Nanobody variants against a hemerythrin-like domain

The site on this hemerythrin-like domain-containing protein from Bacilli poses a mixed chemical problem. Its helices expose leucines, isoleucines and a tryptophan among acidic and basic side chains, so a binder has to cover nonpolar surface while leaving the nearby charges with either water or a polar partner. The binder here is a nanobody of 124 residues. All structures, and all judgments of whether an edit strengthens, weakens or preserves binding, are computed rather than measured.

Target sequence: MSGPSLRRADSHSLIHEAALEEARELTELLERSLCRGERDKAQGIAWIAVEHWESRTLQHAQSEEEGLYLEAVELKPQLRDVITALTRDHNLMRELAAEIKERLERGEMDEQVLQRFQALILIDQIHNRDEEEMVEKELEERRHGAVSGPKVDGPAAG

Starting nanobody: EVQVVESGGGLVQPGGSLRLSCAASGFTVPFSSVPIAWYRQAPGNQHERVAIILPTGSTYYRDSVKGRFTISRDNAKNTGYLQMNSLKSEDTAVYYCATEVVNRGGGLTFEMYWGQGTQVTVSS

Structure prediction before any mutation:
Amino acid sequence: MSGPSLRRADSHSLIHEAALEEARELTELLERSLCRGERDKAQGIAWIAVEHWESRTLQHAQSEEEGLYLEAVELKPQLRDVITALTRDHNLMRELAAEIKERLERGEMDEQVLQRFQALILIDQIHNRDEEEMVEKELEERRHGAVSGPKVDGPAAG
Amino acid sequence: EVQVVESGGGLVQPGGSLRLSCAASGFTVPFSSVPIAWYRQAPGNQHERVAIILPTGSTYYRDSVKGRFTISRDNAKNTGYLQMNSLKSEDTAVYYCATEVVNRGGGLTFEMYWGQGTQVTVSS
Repeated sequence: MSGPSLRRADSHSLIHEAALEEARELTELLERSLCRGERDKAQGIAWIAVEHWESRTLQHAQSEEEGLYLEAVELKPQLRDVITALTRDHNLMRELAAEIKERLERGEMDEQVLQRFQALILIDQIHNRDEEEMVEKELEERRHGAVSGPKVDGPAAG
Repeated sequence: EVQVVESGGGLVQPGGSLRLSCAASGFTVPFSSVPIAWYRQAPGNQHERVAIILPTGSTYYRDSVKGRFTISRDNAKNTGYLQMNSLKSEDTAVYYCATEVVNRGGGLTFEMYWGQGTQVTVSS
């Protein structure tokens, strides 16, 4: 039955998918609370959403910069420009999260805060796609040779 | 059936200190997973959040109270605290402890639970 090995095999992809989906759900709750004029609830949801971004997605981003991104450039120097662009995405997300916190600390909870959460979602979505396609798959192919090539029916006798 | 009870309010001179307590019970989730926030409301004004402590231990404050107020929690006692130092007349308000619960059954929902409040009066 599916046990630790299934959990390990899917963990990276599930982490990214789960984090982004929760961010979407929190942002939808925020939008509904604003539409209903429930400013206390909206402010509470916004703080929970900021904590979600910082403790999950941005913590993971820091780990990638300290590990995966350095490894990628060492193994394939031609990825340097891609890694620079992906790091820029992380910095944009950090800037947005910081601005949200500043606004909330001033007691501001309005459309401008919501818009910044929506931007975080879109940036992260594009970033994750690019990272997977341009970096992770390239590193996996290098470590495993051509194993991840097109599926081929083997010449097996039997 | 979540219950929240604030205590520790009172009359104090400017520059004085008070420590507010927030006793909470009845959650369907562990208390340690619930953010605790302090709000205040002066007559004629809307509620304003003055501090929040998140499950991770991160704390955030409204600019007007930074450096003077400290929020904390004791998860073993299901209790939150607000230490208020260097109190000013503009801190006069009813202070409310809010617990903020995210429920994940069938989709995310958000609920806030408040107590009856505790009066803080700063008067010379």

Numbering runs sequentially along each chain and follows no antibody scheme. In the starting model, the binder's CDR3 lays V102, L108, F110 and M112 across a target surface that includes L26, L29, K41, I45 and I48. CDR2 meets target W47 and E51, CDR1 contributes P35, and the framework reaches target D40, Q43, W47 and E105. Each variant is made from the best design so far and compared with it.

1. T56S, in CDR2, increases predicted affinity greatly. The threonine rests against target E51 and hydrogen bonds to it. Serine gives up the packing but keeps the hydrogen bonding, which now involves backbone as well, and framework H47 gains a backbone hydrogen bond to target R39. Removing the methyl group probably lets the loop approach the glutamate with better geometry. T56S is carried forward.

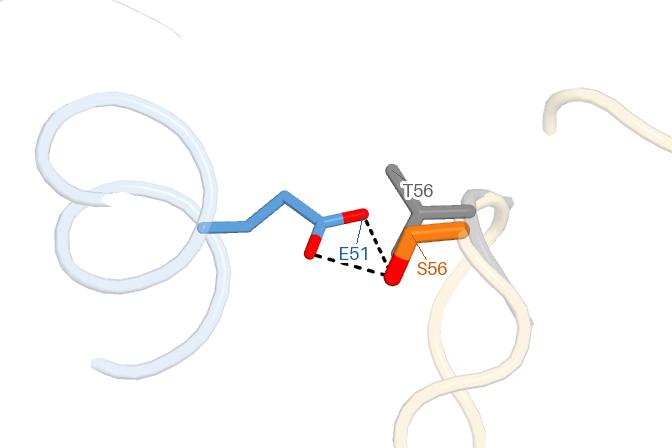
T56S beside target E51, with the old side chain in gray, the new one in orange and the target in blue. The close-ups each come from a single predicted structure, whose polar contacts are dashed; some don't hold up in repeat predictions, and the text doesn't count them.

2. With F110E, in CDR3, predicted affinity decreases sharply. The phenylalanine covers target K41, G44, I45 and I48, where the glycine leaves room for a ring to lie against the helix. The variant cannot be placed reliably, so its contacts are unknown, but burying a carboxylate on this largely nonpolar patch would presumably be costly. F110 stays.

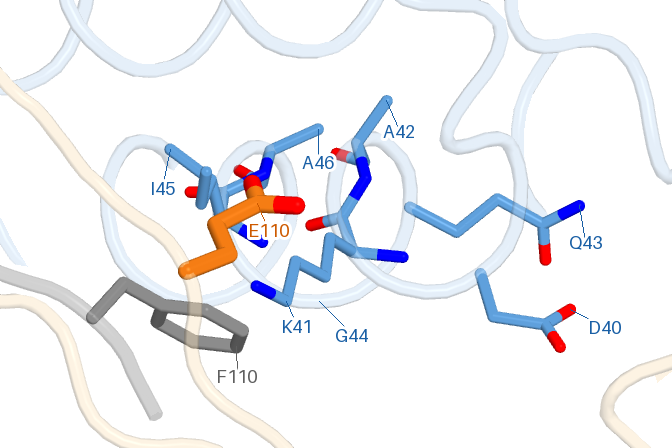
F110E laid onto the earlier design's pose, with target residues D40 through A46.

3. S56I brings a large decrease in predicted affinity. Serine hydrogen bonds to target E51, whereas the isoleucine variant has no dependable binding geometry. Isoleucine lacks the hydroxyl and is branched like threonine, so the residues tried here suggest that the space beside the glutamate suits a small polar group. Serine is retained.

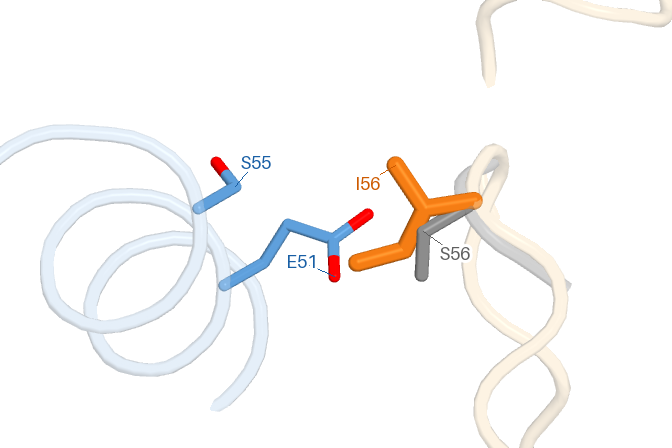
S56I superimposed on the earlier design's pose, near target E51 and S55.

4. P35M, in CDR1, leaves predicted affinity about the same. Proline touches target I48, and the longer methionine reaches G44 as well. Meanwhile, binder H47 exchanges its backbone hydrogen bond to target R39 for packing against target D40. The gains and the loss may simply offset each other, and the edit is not kept.

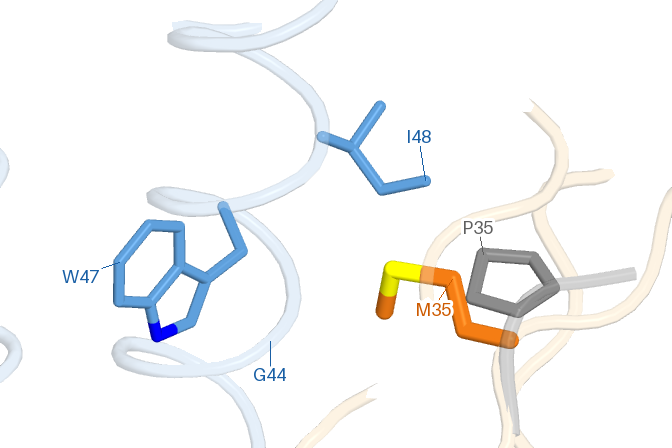
P35M with target G44, W47 and I48.

5. For V102Y, in CDR3, predicted affinity decreases greatly. Valine makes a compact nonpolar contact with target I48, and with tyrosine the model settles on no convincing complex. A long, rigid ring may be hard to accommodate where the valine sits, although there are no new contacts to check this against. The best design so far is unchanged.

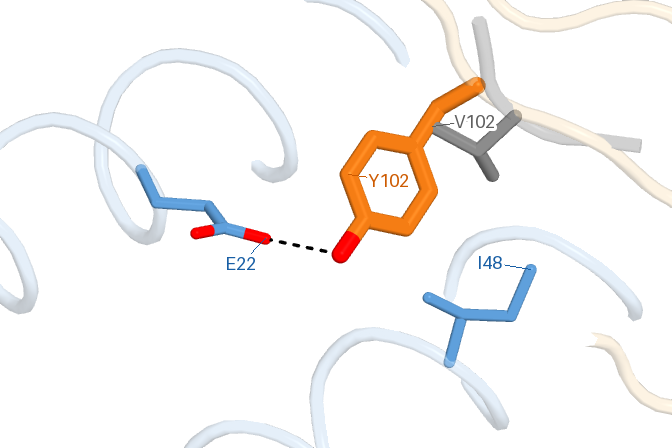
V102Y with target E22 and I48.

6. The CDR3 pair T109R/M112I decreases predicted affinity. Position 109 only grazes target L29 with either side chain, and isoleucine at 112 lies against target D40 and K41 as methionine does. The differences are elsewhere: binder R104 gains a salt bridge to target E25, but binder L108 loses target L26, and binder H47 loses its backbone hydrogen bond to target R39. This suggests a shift in how the binder sits, which cannot be assigned to either edit alone. Both are dropped.

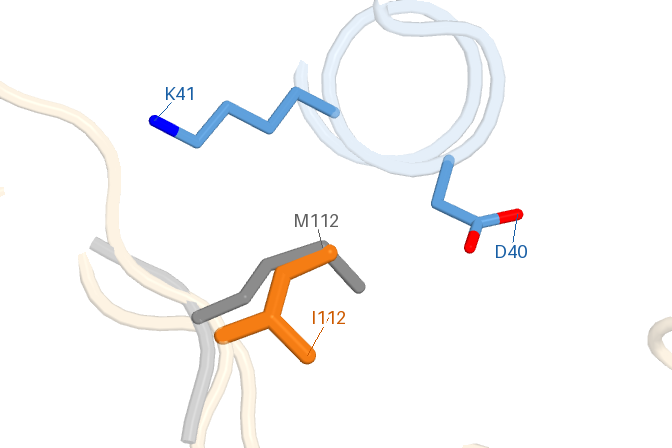
M112I with target D40 and K41.

7. P35S/V102L, spanning CDR1 and CDR3, increases predicted affinity. Serine gives up the proline's contact with target I48 and finds no lasting partner, while leucine keeps I48 and extends to target L26. Elsewhere, binder S58 gains a hydrogen bond to target E51 as S56 loses its backbone bond to that residue. Binder D63 now packs against target E105, and binder F110 adds a backbone hydrogen bond to target K41. Leucine bridging nonpolar side chains is a plausible explanation, but replacing the proline may also let the loops settle differently. The edits go forward together.

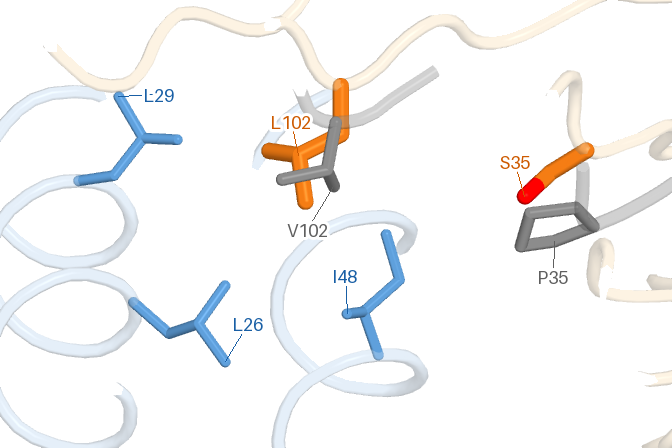
V102L and P35S with target L26, L29 and I48.

8. Predicted affinity decreases with Y61R/L102Y. Position 61, in CDR2, remains at the fringe of target E105. Tyrosine at 102 keeps the leucine's contacts with target L26 and I48 and adds a hydrogen bond to E22, but binder L108 loses its hold on L26. The ring may crowd its neighbor, which would agree with variant 5, although the arginine could also contribute. Neither edit is kept.

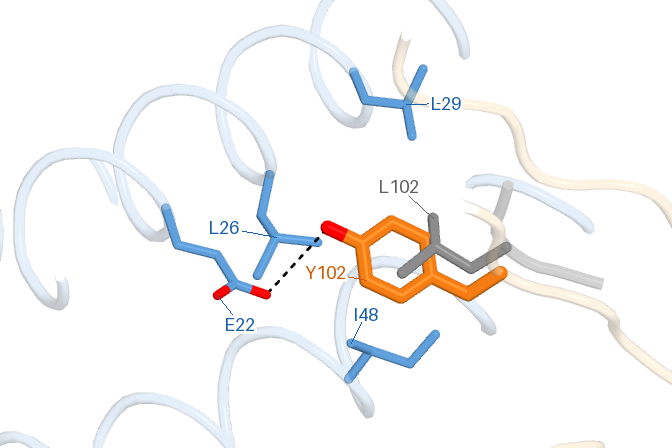
L102Y with target E22, L26, L29 and I48.

9. T109I makes no appreciable difference to predicted affinity. Like threonine, isoleucine only brushes target L29, so the more hydrophobic side chain apparently finds little to bury itself against. The backbone hydrogen bond between binder F110 and target K41 disappears without an evident net cost. T109 remains.

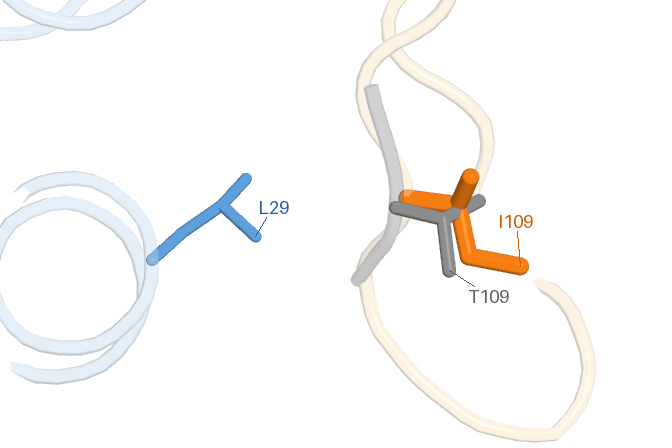
T109I beside target L29.

10. After F110I, predicted affinity is essentially unchanged. Isoleucine keeps the packing against target K41 and I45 and picks up L29, while giving up G44, I48 and the backbone hydrogen bond to K41. Binder L102 also loses target I48, and binder L108 gains a backbone hydrogen bond to target R32. Set beside the glutamate of variant 2, this suggests that nonpolar bulk matters more here than aromaticity. The best design so far keeps F110.

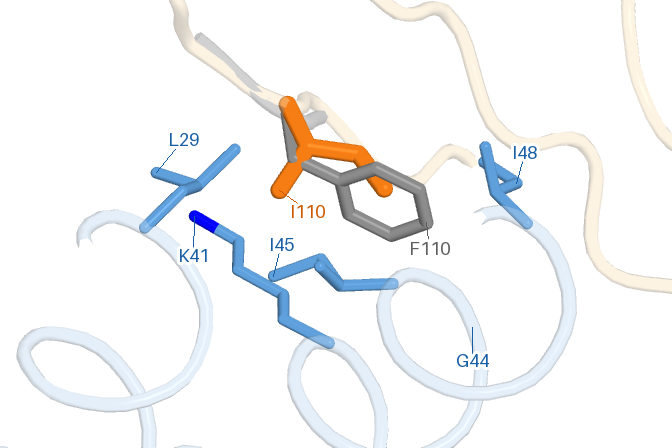
F110I with target L29, K41, G44, I45 and I48.

11. L54G/T109K, in CDR2 and CDR3, decreases predicted affinity steeply. Leucine at 54 lies against target I48 and E51, and threonine at 109 skims target L29, but neither replacement holds a steady contact. Binder L102 also loses target I48, and binder F110 loses its backbone hydrogen bond to target K41. Glycine probably leaves a gap and loosens CDR2, though its effect is not separated from that of the lysine. The pair is discarded.

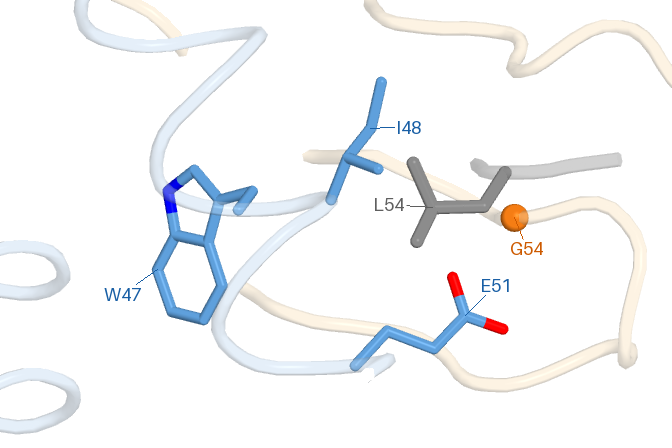
L54G with target W47, I48 and E51.

12. L54A on its own decreases predicted affinity. Alanine scarcely reaches target E51 and no longer meets I48, and nearby binder I52 loses its packing against target W47. A new salt bridge from binder E111 to target K41 does not make up the difference. The leucine's bulk appears both to fill space and to support the neighboring contacts, and it stays.

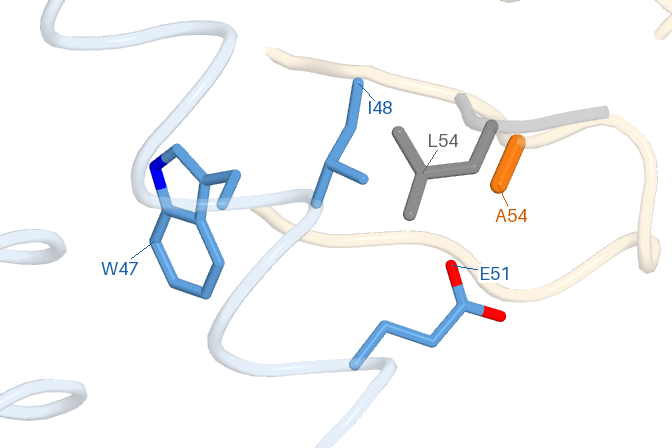
L54A with target W47, I48 and E51.

13. With Y60I, in CDR2, predicted affinity decreases. Both side chains contact target W47, but the variant loses the packing of binder D63 against target E105. A flat aromatic ring may cover the tryptophan better than a branched aliphatic group, and may help position the framework that follows it. Y60 is retained.

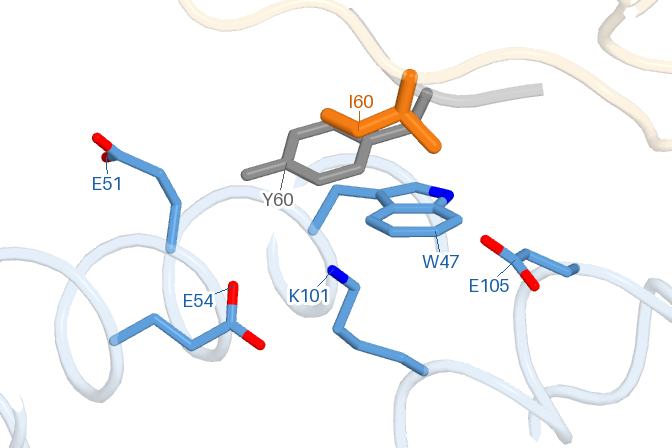
Y60I with target W47, E51, E54, K101 and E105.

14. Y61N leaves predicted affinity much as it is. Tyrosine and asparagine each make only glancing contact with target E105, and the other contacts are undisturbed. This side chain seems to contribute little to the interface, and the edit is not taken up.

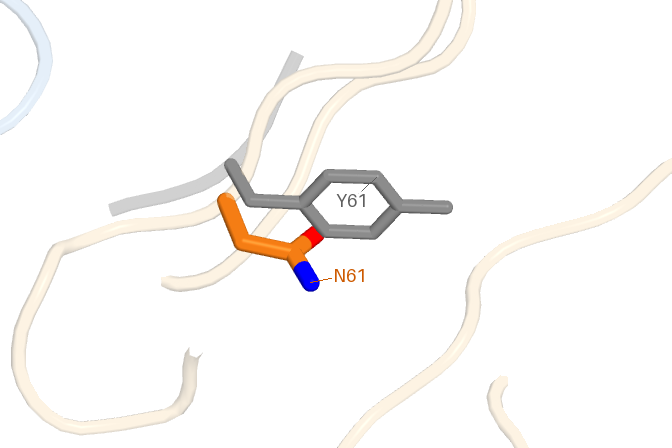
Y61N, with no target residue close enough to be drawn.

15. Predicted affinity increases with I52V, in CDR2. Valine packs against target W47 just as isoleucine does, and no contact is gained or lost elsewhere, so the contacts do not explain the result. The shorter side chain may simply fit more easily beside the indole ring. I52V is carried forward.

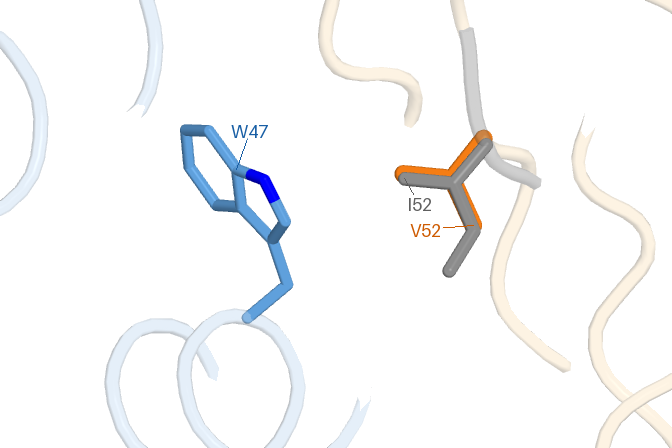
I52V beside target W47.

16. L54E causes a large decrease in predicted affinity. Leucine packs against target I48 and E51, whereas the variant yields no trustworthy arrangement of the complex. In the old geometry, its carboxylate would sit between a nonpolar side chain and another negative charge, so desolvation and repulsion are both likely penalties. L54 stays.

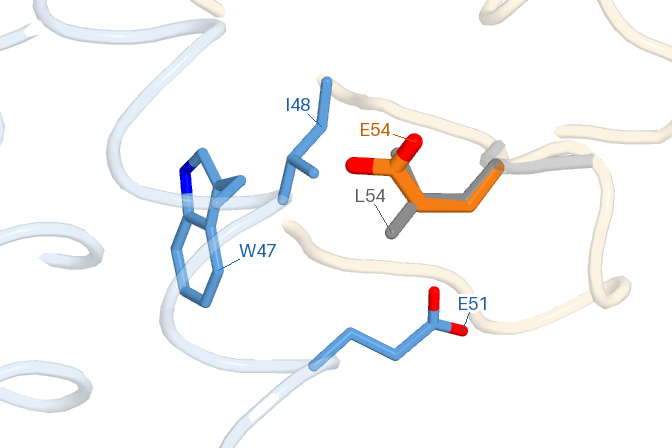
L54E overlaid on the earlier design's pose, with target W47, I48 and E51.

17. E100N/L108M, both in CDR3, decreases predicted affinity. The glutamate's marginal contact with target G44 fades with asparagine, while methionine meets target E25, L26 and L29 as leucine does. Binder Y60 gains a contact with target K101. These small changes do not account for the decrease or show which edit is responsible, and both edits are left behind.

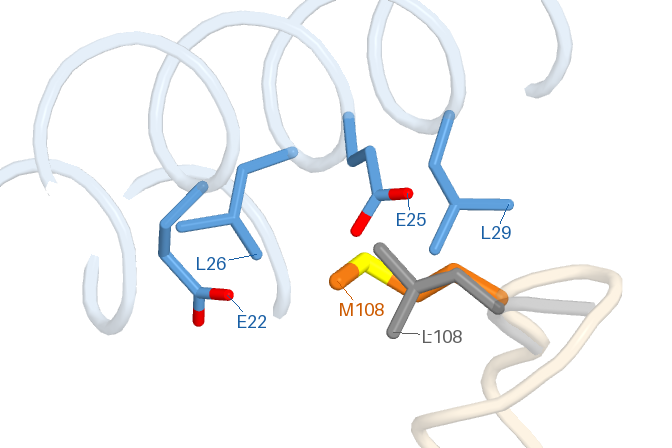
L108M with target E22, E25, L26 and L29.

18. With Y61K, predicted affinity holds about level. Despite its complementary charge, lysine stays as peripheral to target E105 as tyrosine is. Binder Y60 and K66 gain packing against target K101 and E105, respectively, while binder H47 loses its backbone hydrogen bond to target R39. Placing a positive charge in the vicinity of an acid is apparently not enough, and Y61 remains.

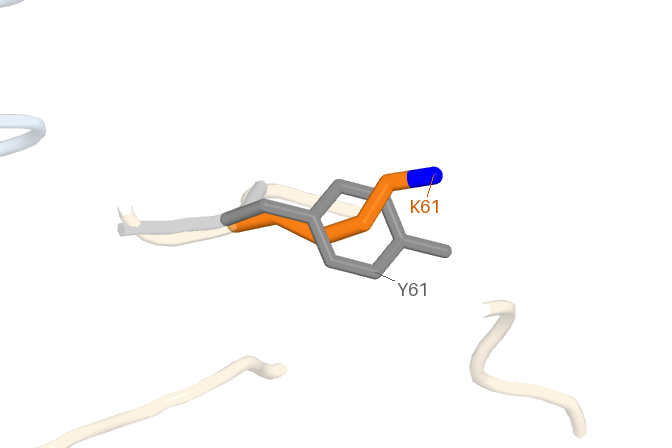
Y61K, with no target residue near enough to appear.

The best design overall is variant 15, which carries P35S/I52V/T56S/V102L. Its predicted affinity is far higher than that of the starting nanobody, and its interface is modelled with confidence.

Final nanobody: EVQVVESGGGLVQPGGSLRLSCAASGFTVPFSSVSIAWYRQAPGNQHERVAVILPSGSTYYRDSVKGRFTISRDNAKNTGYLQMNSLKSEDTAVYYCATEVLNRGGGLTFEMYWGQGTQVTVSS

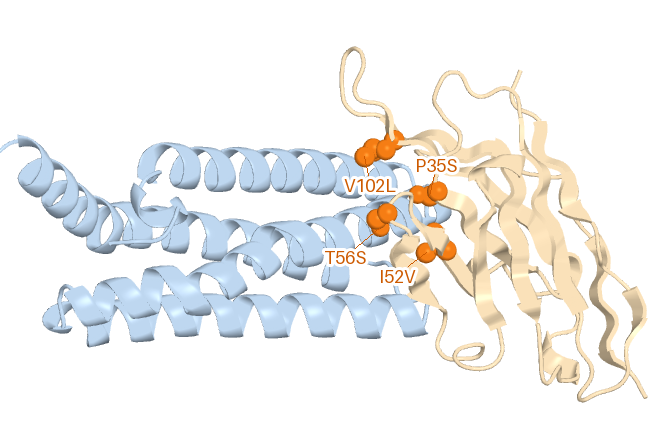
The whole final complex, with the target in pale blue, the binder in pale orange and the side chains that differ from the start as orange spheres.

Against this target, the predictions favor nonpolar CDR3 side chains over the patch formed by target L26, L29, G44, I45 and I48. The preferred arrangement has leucine at binder position 102, tested together with S35, leucine at 108, and phenylalanine at 110, where isoleucine serves about equally well. In CDR2, target W47 is best met by a compact valine at 52 and an aromatic ring at 60. Position 54 favors the nonpolar bulk of leucine against target I48 and E51, while small hydroxyl side chains at 56 and 58 hydrogen bond to that glutamate.

Around this core, binder Y39, H47, M112 and W114 gather at target D40, binder R49 lies against target Q43 and W47, and binder R62, D63 and K66 engage the target's E105 and R106 region. Binder R104 pairs with target E25. None of these positions is edited in isolation, so their importance rests on the model alone. Single edits at the peripheral binder positions 61 and 109 change little.

The predictions disfavor a carboxylate at binder position 54 or 110, a shortened side chain at 54, and a branched one at 56 or in place of the ring at 60. Tyrosine at 102 is also best avoided. Overall, they favor closely fitted hydrophobic side chains on the exposed helix faces, with small hydrogen bond donors beside target E51.